Researcher: The target is a lipoyl-binding domain-containing protein from Chloroflexota: MRGKQYQITVEDEREKRLRAAAGGGVAEGGEFNLKAPMPGLVVAIPVSEGQEIKKGQVLIILESMKMQNELKSPKDGIAERIRVKAGESVEQKQALLSVK

The starting minibinder, our first reference, is: GVFYYRARRDGDRWHFYFASRRAFKRFVRRYVRPLLREEAFRDLLRQIDYMFSDPDEAEVSLRREGERLYFDFYHDENYPGQTMIVDLRRFRRQ

Backbone model:
């Protein structure tokens, strides 16, 4: 028998979301700079300059390879320095906005 | 380490949690690939590779609700949470 370890844990959607919020490693007080994780098209920016942001709030929706990606804030703060518009193509690691 | 789990309720609703890139990609190749056209599956793998390129570690939860797959990626506090949404109606085998 191989000595492999096999763990299965059952988790519902609510427990997963609570764990993800706690386990996201959010640094309070630090400025967060959102960068594009991949090249793509900005579909929407559902936040405005100066808006109060909650942890987990969608900041930008990016389409890459026909699949939609919601990019979410890891912290509470204020949205600022929004550098892109809906319809704009972006490259990997391109700065998009900040949450202070 | 290699960890995963699932919720066993709600028929086509299930959750899996992965703490390693290797475990996640093995699951995706075995259980998600049959749901997609080959082109769409290659695109999915490419997106997953981007999600693990910086940082090279992430926790991933995979949910299914009917005809949609939701991939939730979590990194440390310096990176966004991200949800990738795959609509099976758009990408499944004919």
């Amino acid at each position: 028998m191989r000595g492999k370890q096999y763990q299965i844990t059952v988790e519902d959607e609510r427990e997963k979301r609570l764990r993800a919020a706690a386990g996201g490693g959010v640094a309070e007080g630090g400025e967060f700079n959102l960068k594009a994780p991949m090249p793509g098209l900005v579909v929407a920016i559902p936040v405005s300059e100066g808006q109060e942001i909650k942890k987990g709030q969608v900041l930008i929706i990016l389409e890459s390879m026909k699949m939609q990606n919601e990019l979410k804030s890891p912290k509470d703060g204020i949205a600022e320095r929004i550098r892109v518009k809906a319809g704009e193509s972006v490259e990997q690691k391109q700065a998009l906005l900040s949450v202070k | 380490g290699v960890f995963y789990y699932r919720a066993r309720r709600d028929g086509d609703r299930w959750h899996f949690y992965f703490a390693s890139r290797r475990a996640f990609k093995r699951f995706v190749r075995r259980y998600v690939r049959p749901l997609l056209r080959e082109e769409a599956f290659r695109d999915l793998l490419r997106q997953i590779d981007y999600m693990f390129s910086d940082p090279d570690e992430a926790e991933v939860s995979l949910r299914r609700e009917g005809e949609r797959l939701y991939f939730d990626f979590y990194h440390d506090e310096n990176y966004p949470g991200q949800t990738m949404i795959v609509d099976l109606r758009r990408f499944r085998r004919q």

Where do they meet?

Modeller: Binder strand 4 pairs with target Q68, E70 and K72, while binder helix 2 covers target M38, M65 and M67. All structures and binding effects here are computed, with no experimental test. Replacements are always in the binder, and the residues they touch are the target's.

Researcher: Y50 rests on M38, P39, M65 and Q92, V86 on M67, and R90 hydrogen-bonds to K66's backbone. Sort Y50→N, V86→F plus R90→M: stronger, weaker or unchanged?

Modeller: Far weaker, by prediction. F86 keeps M67, but N50 only grazes M65 and M90 has no lasting partner. Losing both aromatic cover and a hydrogen bond probably hurts.

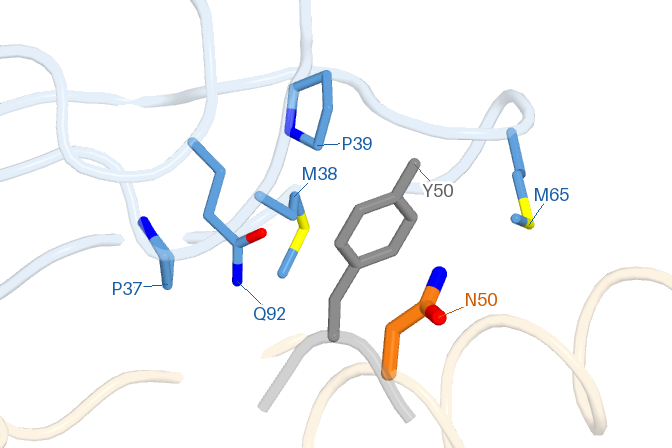
Y50→N beside target M38, P39, M65 and Q92, with the old side chain gray, the new orange and the target blue. Throughout, dashed lines are the polar contacts of just the one model drawn; some don't hold up in repeat predictions, and the text doesn't count them.

Researcher: R6 brushes T9 and E11, and D43 lies against M65. True or false: R6→Y with D43→N would favor binding.

Modeller: False; predicted binding is about the same. Y6 makes no stable contact and N43 still meets M65, suggesting that this contact needs no charge.

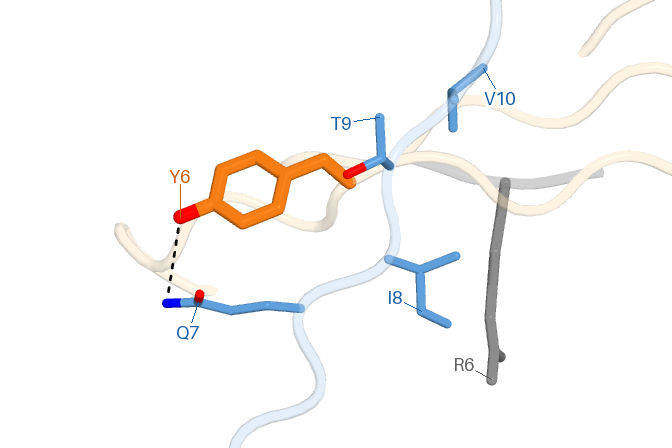
R6→Y near target T9 and V10, with the old binder overlaid on the new pose.

Researcher: S53 hydrogen-bonds to Q92, I85 pairs with Q68 and touches E70, and F91 covers K66 and M67. Do S53→N, I85→V and F91→I weaken the interaction?

Modeller: Yes, the modelled interaction weakens. V85 keeps the backbone pairing but loses E70, N53 releases Q92, and I91 just skims M67. The smaller hydrophobic side chains may not reach far enough.

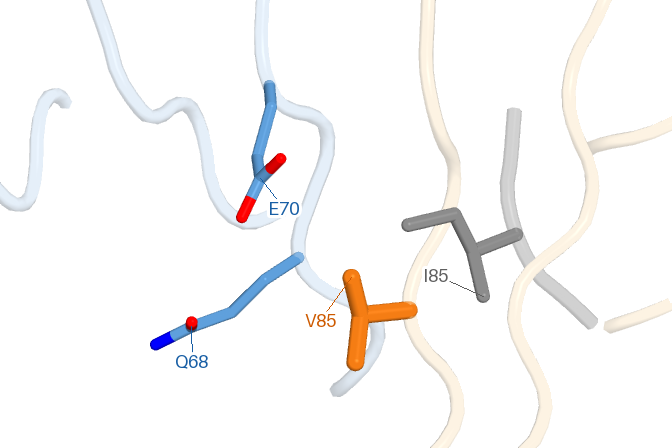
I85→V beside target Q68 and E70.

Researcher: R8 grazes V10, and L62 has no regular partner. How would R8→E with L62→F change the interaction?

Modeller: It is expected to weaken it. The pose shifts, E8 brushes Q7 and F62 stays unengaged. These contacts don't explain the loss.

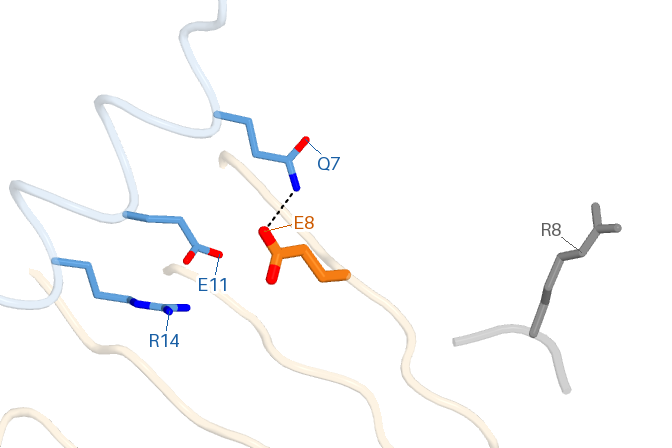
R8→E near target Q7, E11 and R14, with the old binder overlaid on the new pose.

Researcher: A7 lacks a stable contact, while Q82 touches N69 and L71, hydrogen-bonding to N69. Do A7→D and Q82→V improve binding?

Modeller: Yes, predicted binding goes up, making this the reference. V82 keeps only L71, D7 stays unengaged, and binder Y4 reaches target Q5. Valine favors strands and may suit the neighboring leucine, though neither replacement is isolated.

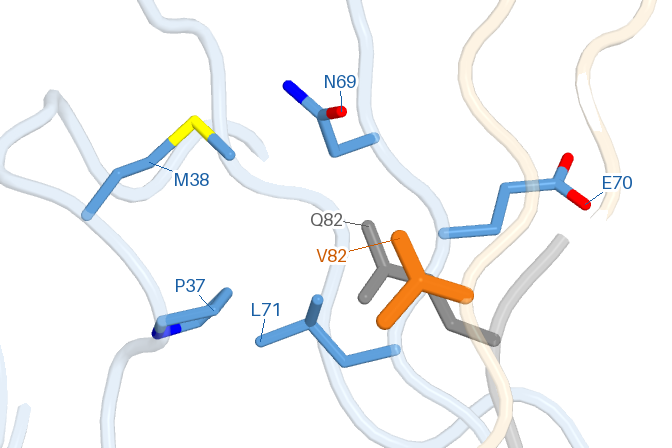
Q82→V beside target N69 and L71.

Researcher: H15 and Y17 have no firm partners, and E77 now brushes P74. Is the binder stronger, weaker or unchanged with H15→R, Y17→R and E77→P?

Modeller: Essentially unchanged in the prediction, so the reference stands. R17 forms a salt bridge with E15, P77 meets A22, and R15 finds no partner. Added contacts need not bring a gain.

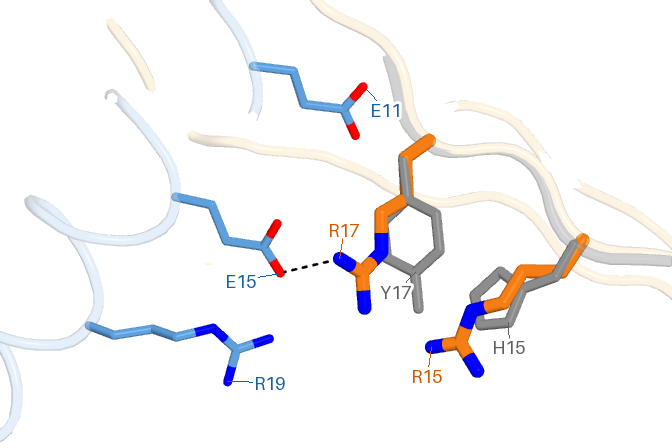
Y17→R and H15→R near target E11, E15 and R19, with the old binder overlaid on the new pose.

Researcher: Y5 now has no lasting contact, and E77 grazes P74. True or false: Y5→E with E77→P would favor binding.

Modeller: False; computed binding hardly moves. E5 remains unengaged and P77 settles on V26. Proline's differing partners in these two steps suggest a loosely positioned loop.

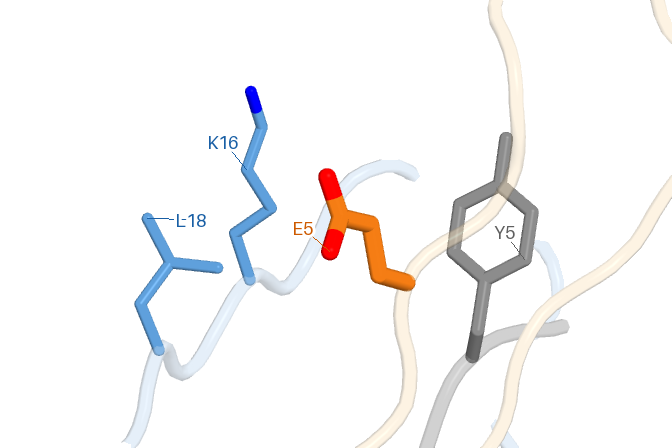
Y5→E near target K16 and L18, with the old binder overlaid on the new pose.

Researcher: H15 is unengaged, G81 pairs with K72's backbone, and F91 covers K66 and M67. Do H15→R, G81→S and F91→H weaken the interaction?

Modeller: No, the predicted interaction tightens, and this becomes the reference. R15 forms a salt bridge with E11, S81 keeps the pairing, and H91 hydrogen-bonds to K66's backbone, which phenylalanine's ring cannot do. Binder Y17 also meets target R14. The polar contacts may help, but no replacement earns sole credit, and R15 made no such bridge earlier.

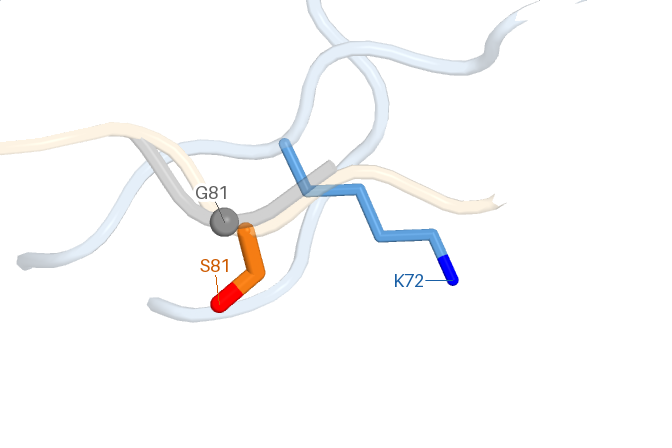
G81→S beside target K72.

Researcher: L44 touches M67, and E59 now forms salt bridges with target R14 and R17. How would L44→F with E59→D change the interaction?

Modeller: It is predicted to weaken it. F44 keeps M67, but D59 loses both bridges, probably because aspartate is too short. Binder V86 also loses M67, so the bulkier F44 may contribute.

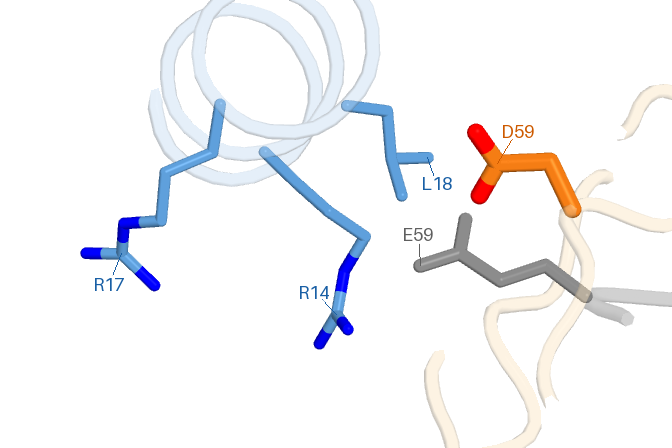
E59→D beside target R14 and R17.

Researcher: I85 pairs with Q68 and touches E70, while V86 meets M67. Do I85→H and V86→A improve binding?

Modeller: No, modelled binding is worse. H85 keeps the pairing but leans on Q68 instead of E70, and A86 still touches M67. The original branched side chains may pack better and steady the strand.

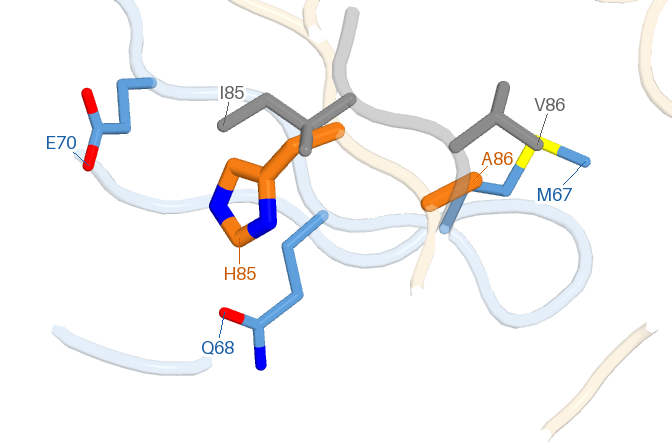
I85→H and V86→A beside target M67, Q68 and E70.

Researcher: S20 is unengaged. T83 pairs with E70 and hydrogen-bonds to K72, while R90 holds K66 and now forms a salt bridge with E63. Sort S20→L, T83→H plus R90→V: stronger, weaker or unchanged?

Modeller: Weaker, by prediction. L20 has no partner, H83 keeps the pairing but touches K72 without bonding, and V90 loses both partners. As with methionine earlier, a nonpolar side chain at 90 cannot supply arginine's polar bonds, a plausible cost.

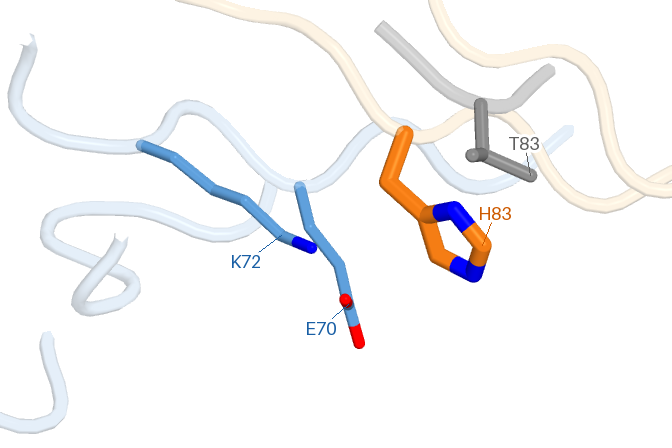
T83→H beside target E70 and K72.

Researcher: Y17 rests on R14. Q47 nestles among M38, S64, M65 and M67, hydrogen-bonding to N69 and S64's backbone. True or false: Y17→K with Q47→R would favor binding.

Modeller: False; it is expected to disfavor binding. R47 keeps the packing but loses both hydrogen bonds, and K17 merely brushes V10. Glutamine's amide, both donor and acceptor, probably fits better.

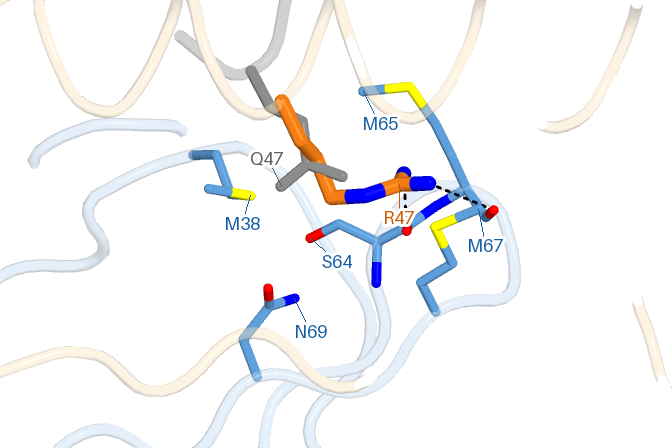
Q47→R among target M38, S64, M65, M67 and N69.

Researcher: Q47 sits in that same niche, S20 is unengaged, and E77 now touches V26. Do S20→Q, Q47→D and E77→L weaken the interaction?

Modeller: Yes, the predicted interaction weakens greatly. D47 bonds to S64 but loses N69 and M67, Q20 has no partner, and L77 only skims L18, A21 and G24. A short, charged side chain among methionines is a likely liability.

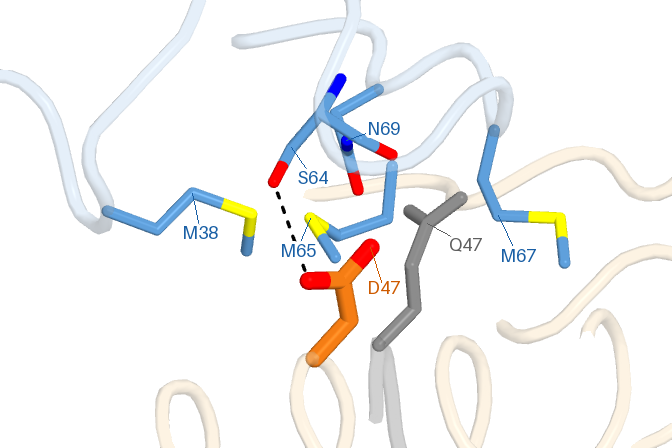
Q47→D among target M38, S64, M65, M67 and N69.

Researcher: A23 has no stable contact, and D43 touches M65. How would A23→I with D43→N change the interaction?

Modeller: It likely wouldn't, according to the prediction. I23 stays unengaged and N43 keeps M65, again suggesting that the charge at 43 is dispensable.

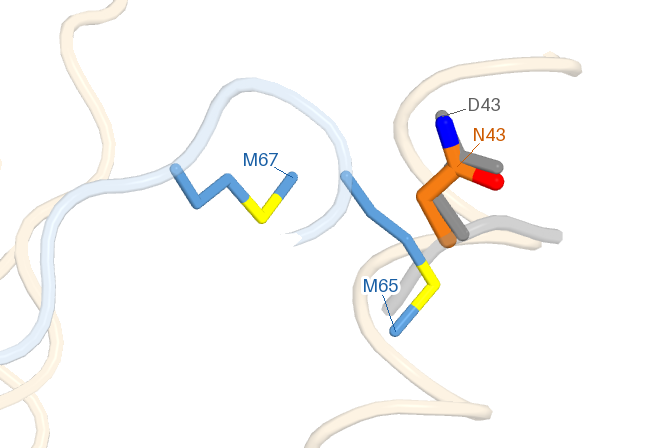
D43→N beside target M65 and M67.

Researcher: Y79 brushes F32 and P74, and M84 lies against N69. Do Y79→F and M84→Q improve binding?

Modeller: No, computed binding is worse. Q84 keeps N69 and F79 grazes F32, but binder L44, Y50 and S53 lose target M67, M65 and Q92, respectively. Methionine may help seat helix 2.

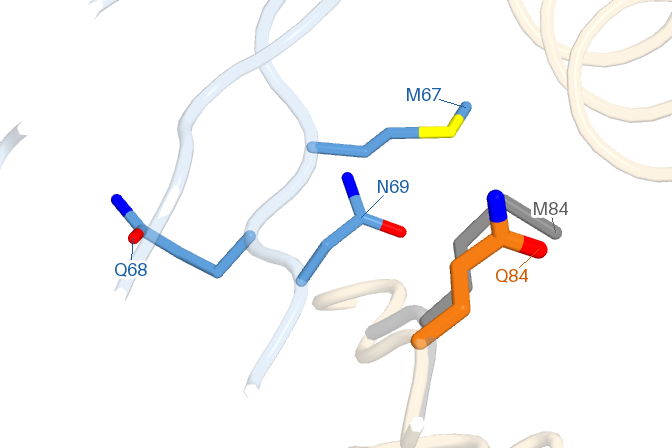
M84→Q beside target M67, Q68 and N69.

Researcher: R63 lacks a regular partner, and V82 touches L71. Is the binder stronger, weaker or unchanged with R63→W and V82→L?

Modeller: Weaker, as modelled. L82 adds P37 and N69, W63 stays unengaged, and binder Y17 leaves target R14. Leucine may suit the strand less well than valine, but the contacts give no clear explanation.

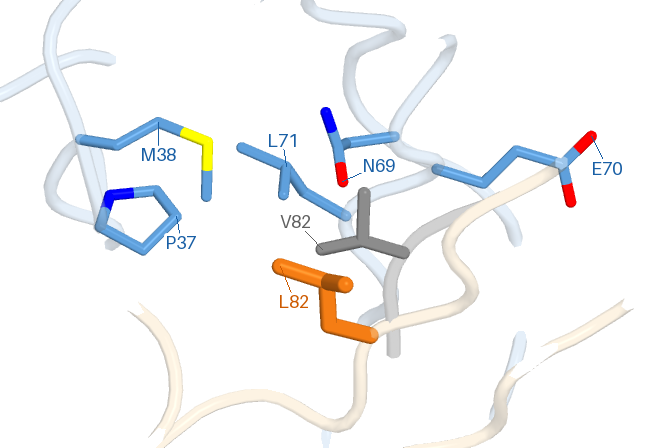
V82→L beside target P37, N69 and L71.

Researcher: R15 bridges to E11, Q47 bonds to S64 and N69, and Y50 covers M38, P39, M65 and Q92. True or false: R15→Y, Q47→W and Y50→H would favor binding.

Modeller: False; they are predicted to disfavor it strongly. Y15 loses the bridge, W47 retains only M38 and N69, and H50 only M38. Helix 2's reduced cover of the methionines probably matters.

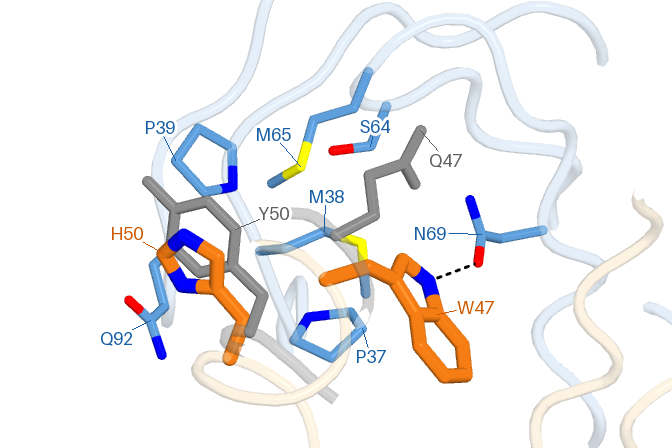
Q47→W and Y50→H near target M38, P39, S64, M65, N69 and Q92.

Researcher: Which design comes out best?

Modeller: The reference carrying A7→D, H15→R, G81→S, Q82→V and F91→H has a confidently modelled interface and is predicted to bind better than the start: GVFYYRDRRDGDRWRFYFASRRAFKRFVRRYVRPLLREEAFRDLLRQIDYMFSDPDEAEVSLRREGERLYFDFYHDENYPSVTMIVDLRRHRRQ

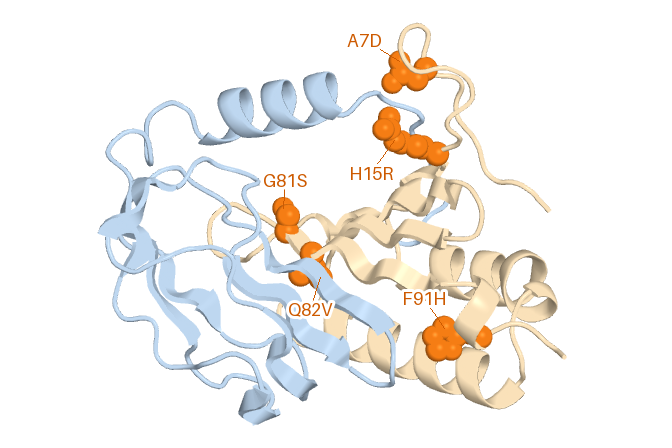
The final complex, with the target pale blue, the binder pale orange and the changed side chains as orange spheres.

Researcher: What does this target want from a binder?

Modeller: The predictions favor a strand paired with target Q68, E70 and K72, carrying the beta-branched V82, T83, I85 and V86, plus M84. Beside it, they favor a helix covering the target's methionines with an amide at Q47 and a broad aromatic ring at Y50. Around that core, they favor hydrogen-bond donors at R90 and H91 for target K66's backbone, and long charged side chains: binder R90 for target E63, R15 for E11, and E59 for R14 and R17.

Binder position 43 appears to tolerate losing its charge. The predictions discourage charge or bulk at 47, smaller side chains at 50 or 59, and nonpolar ones at 90. Since every step combines replacements, these preferences remain inferences.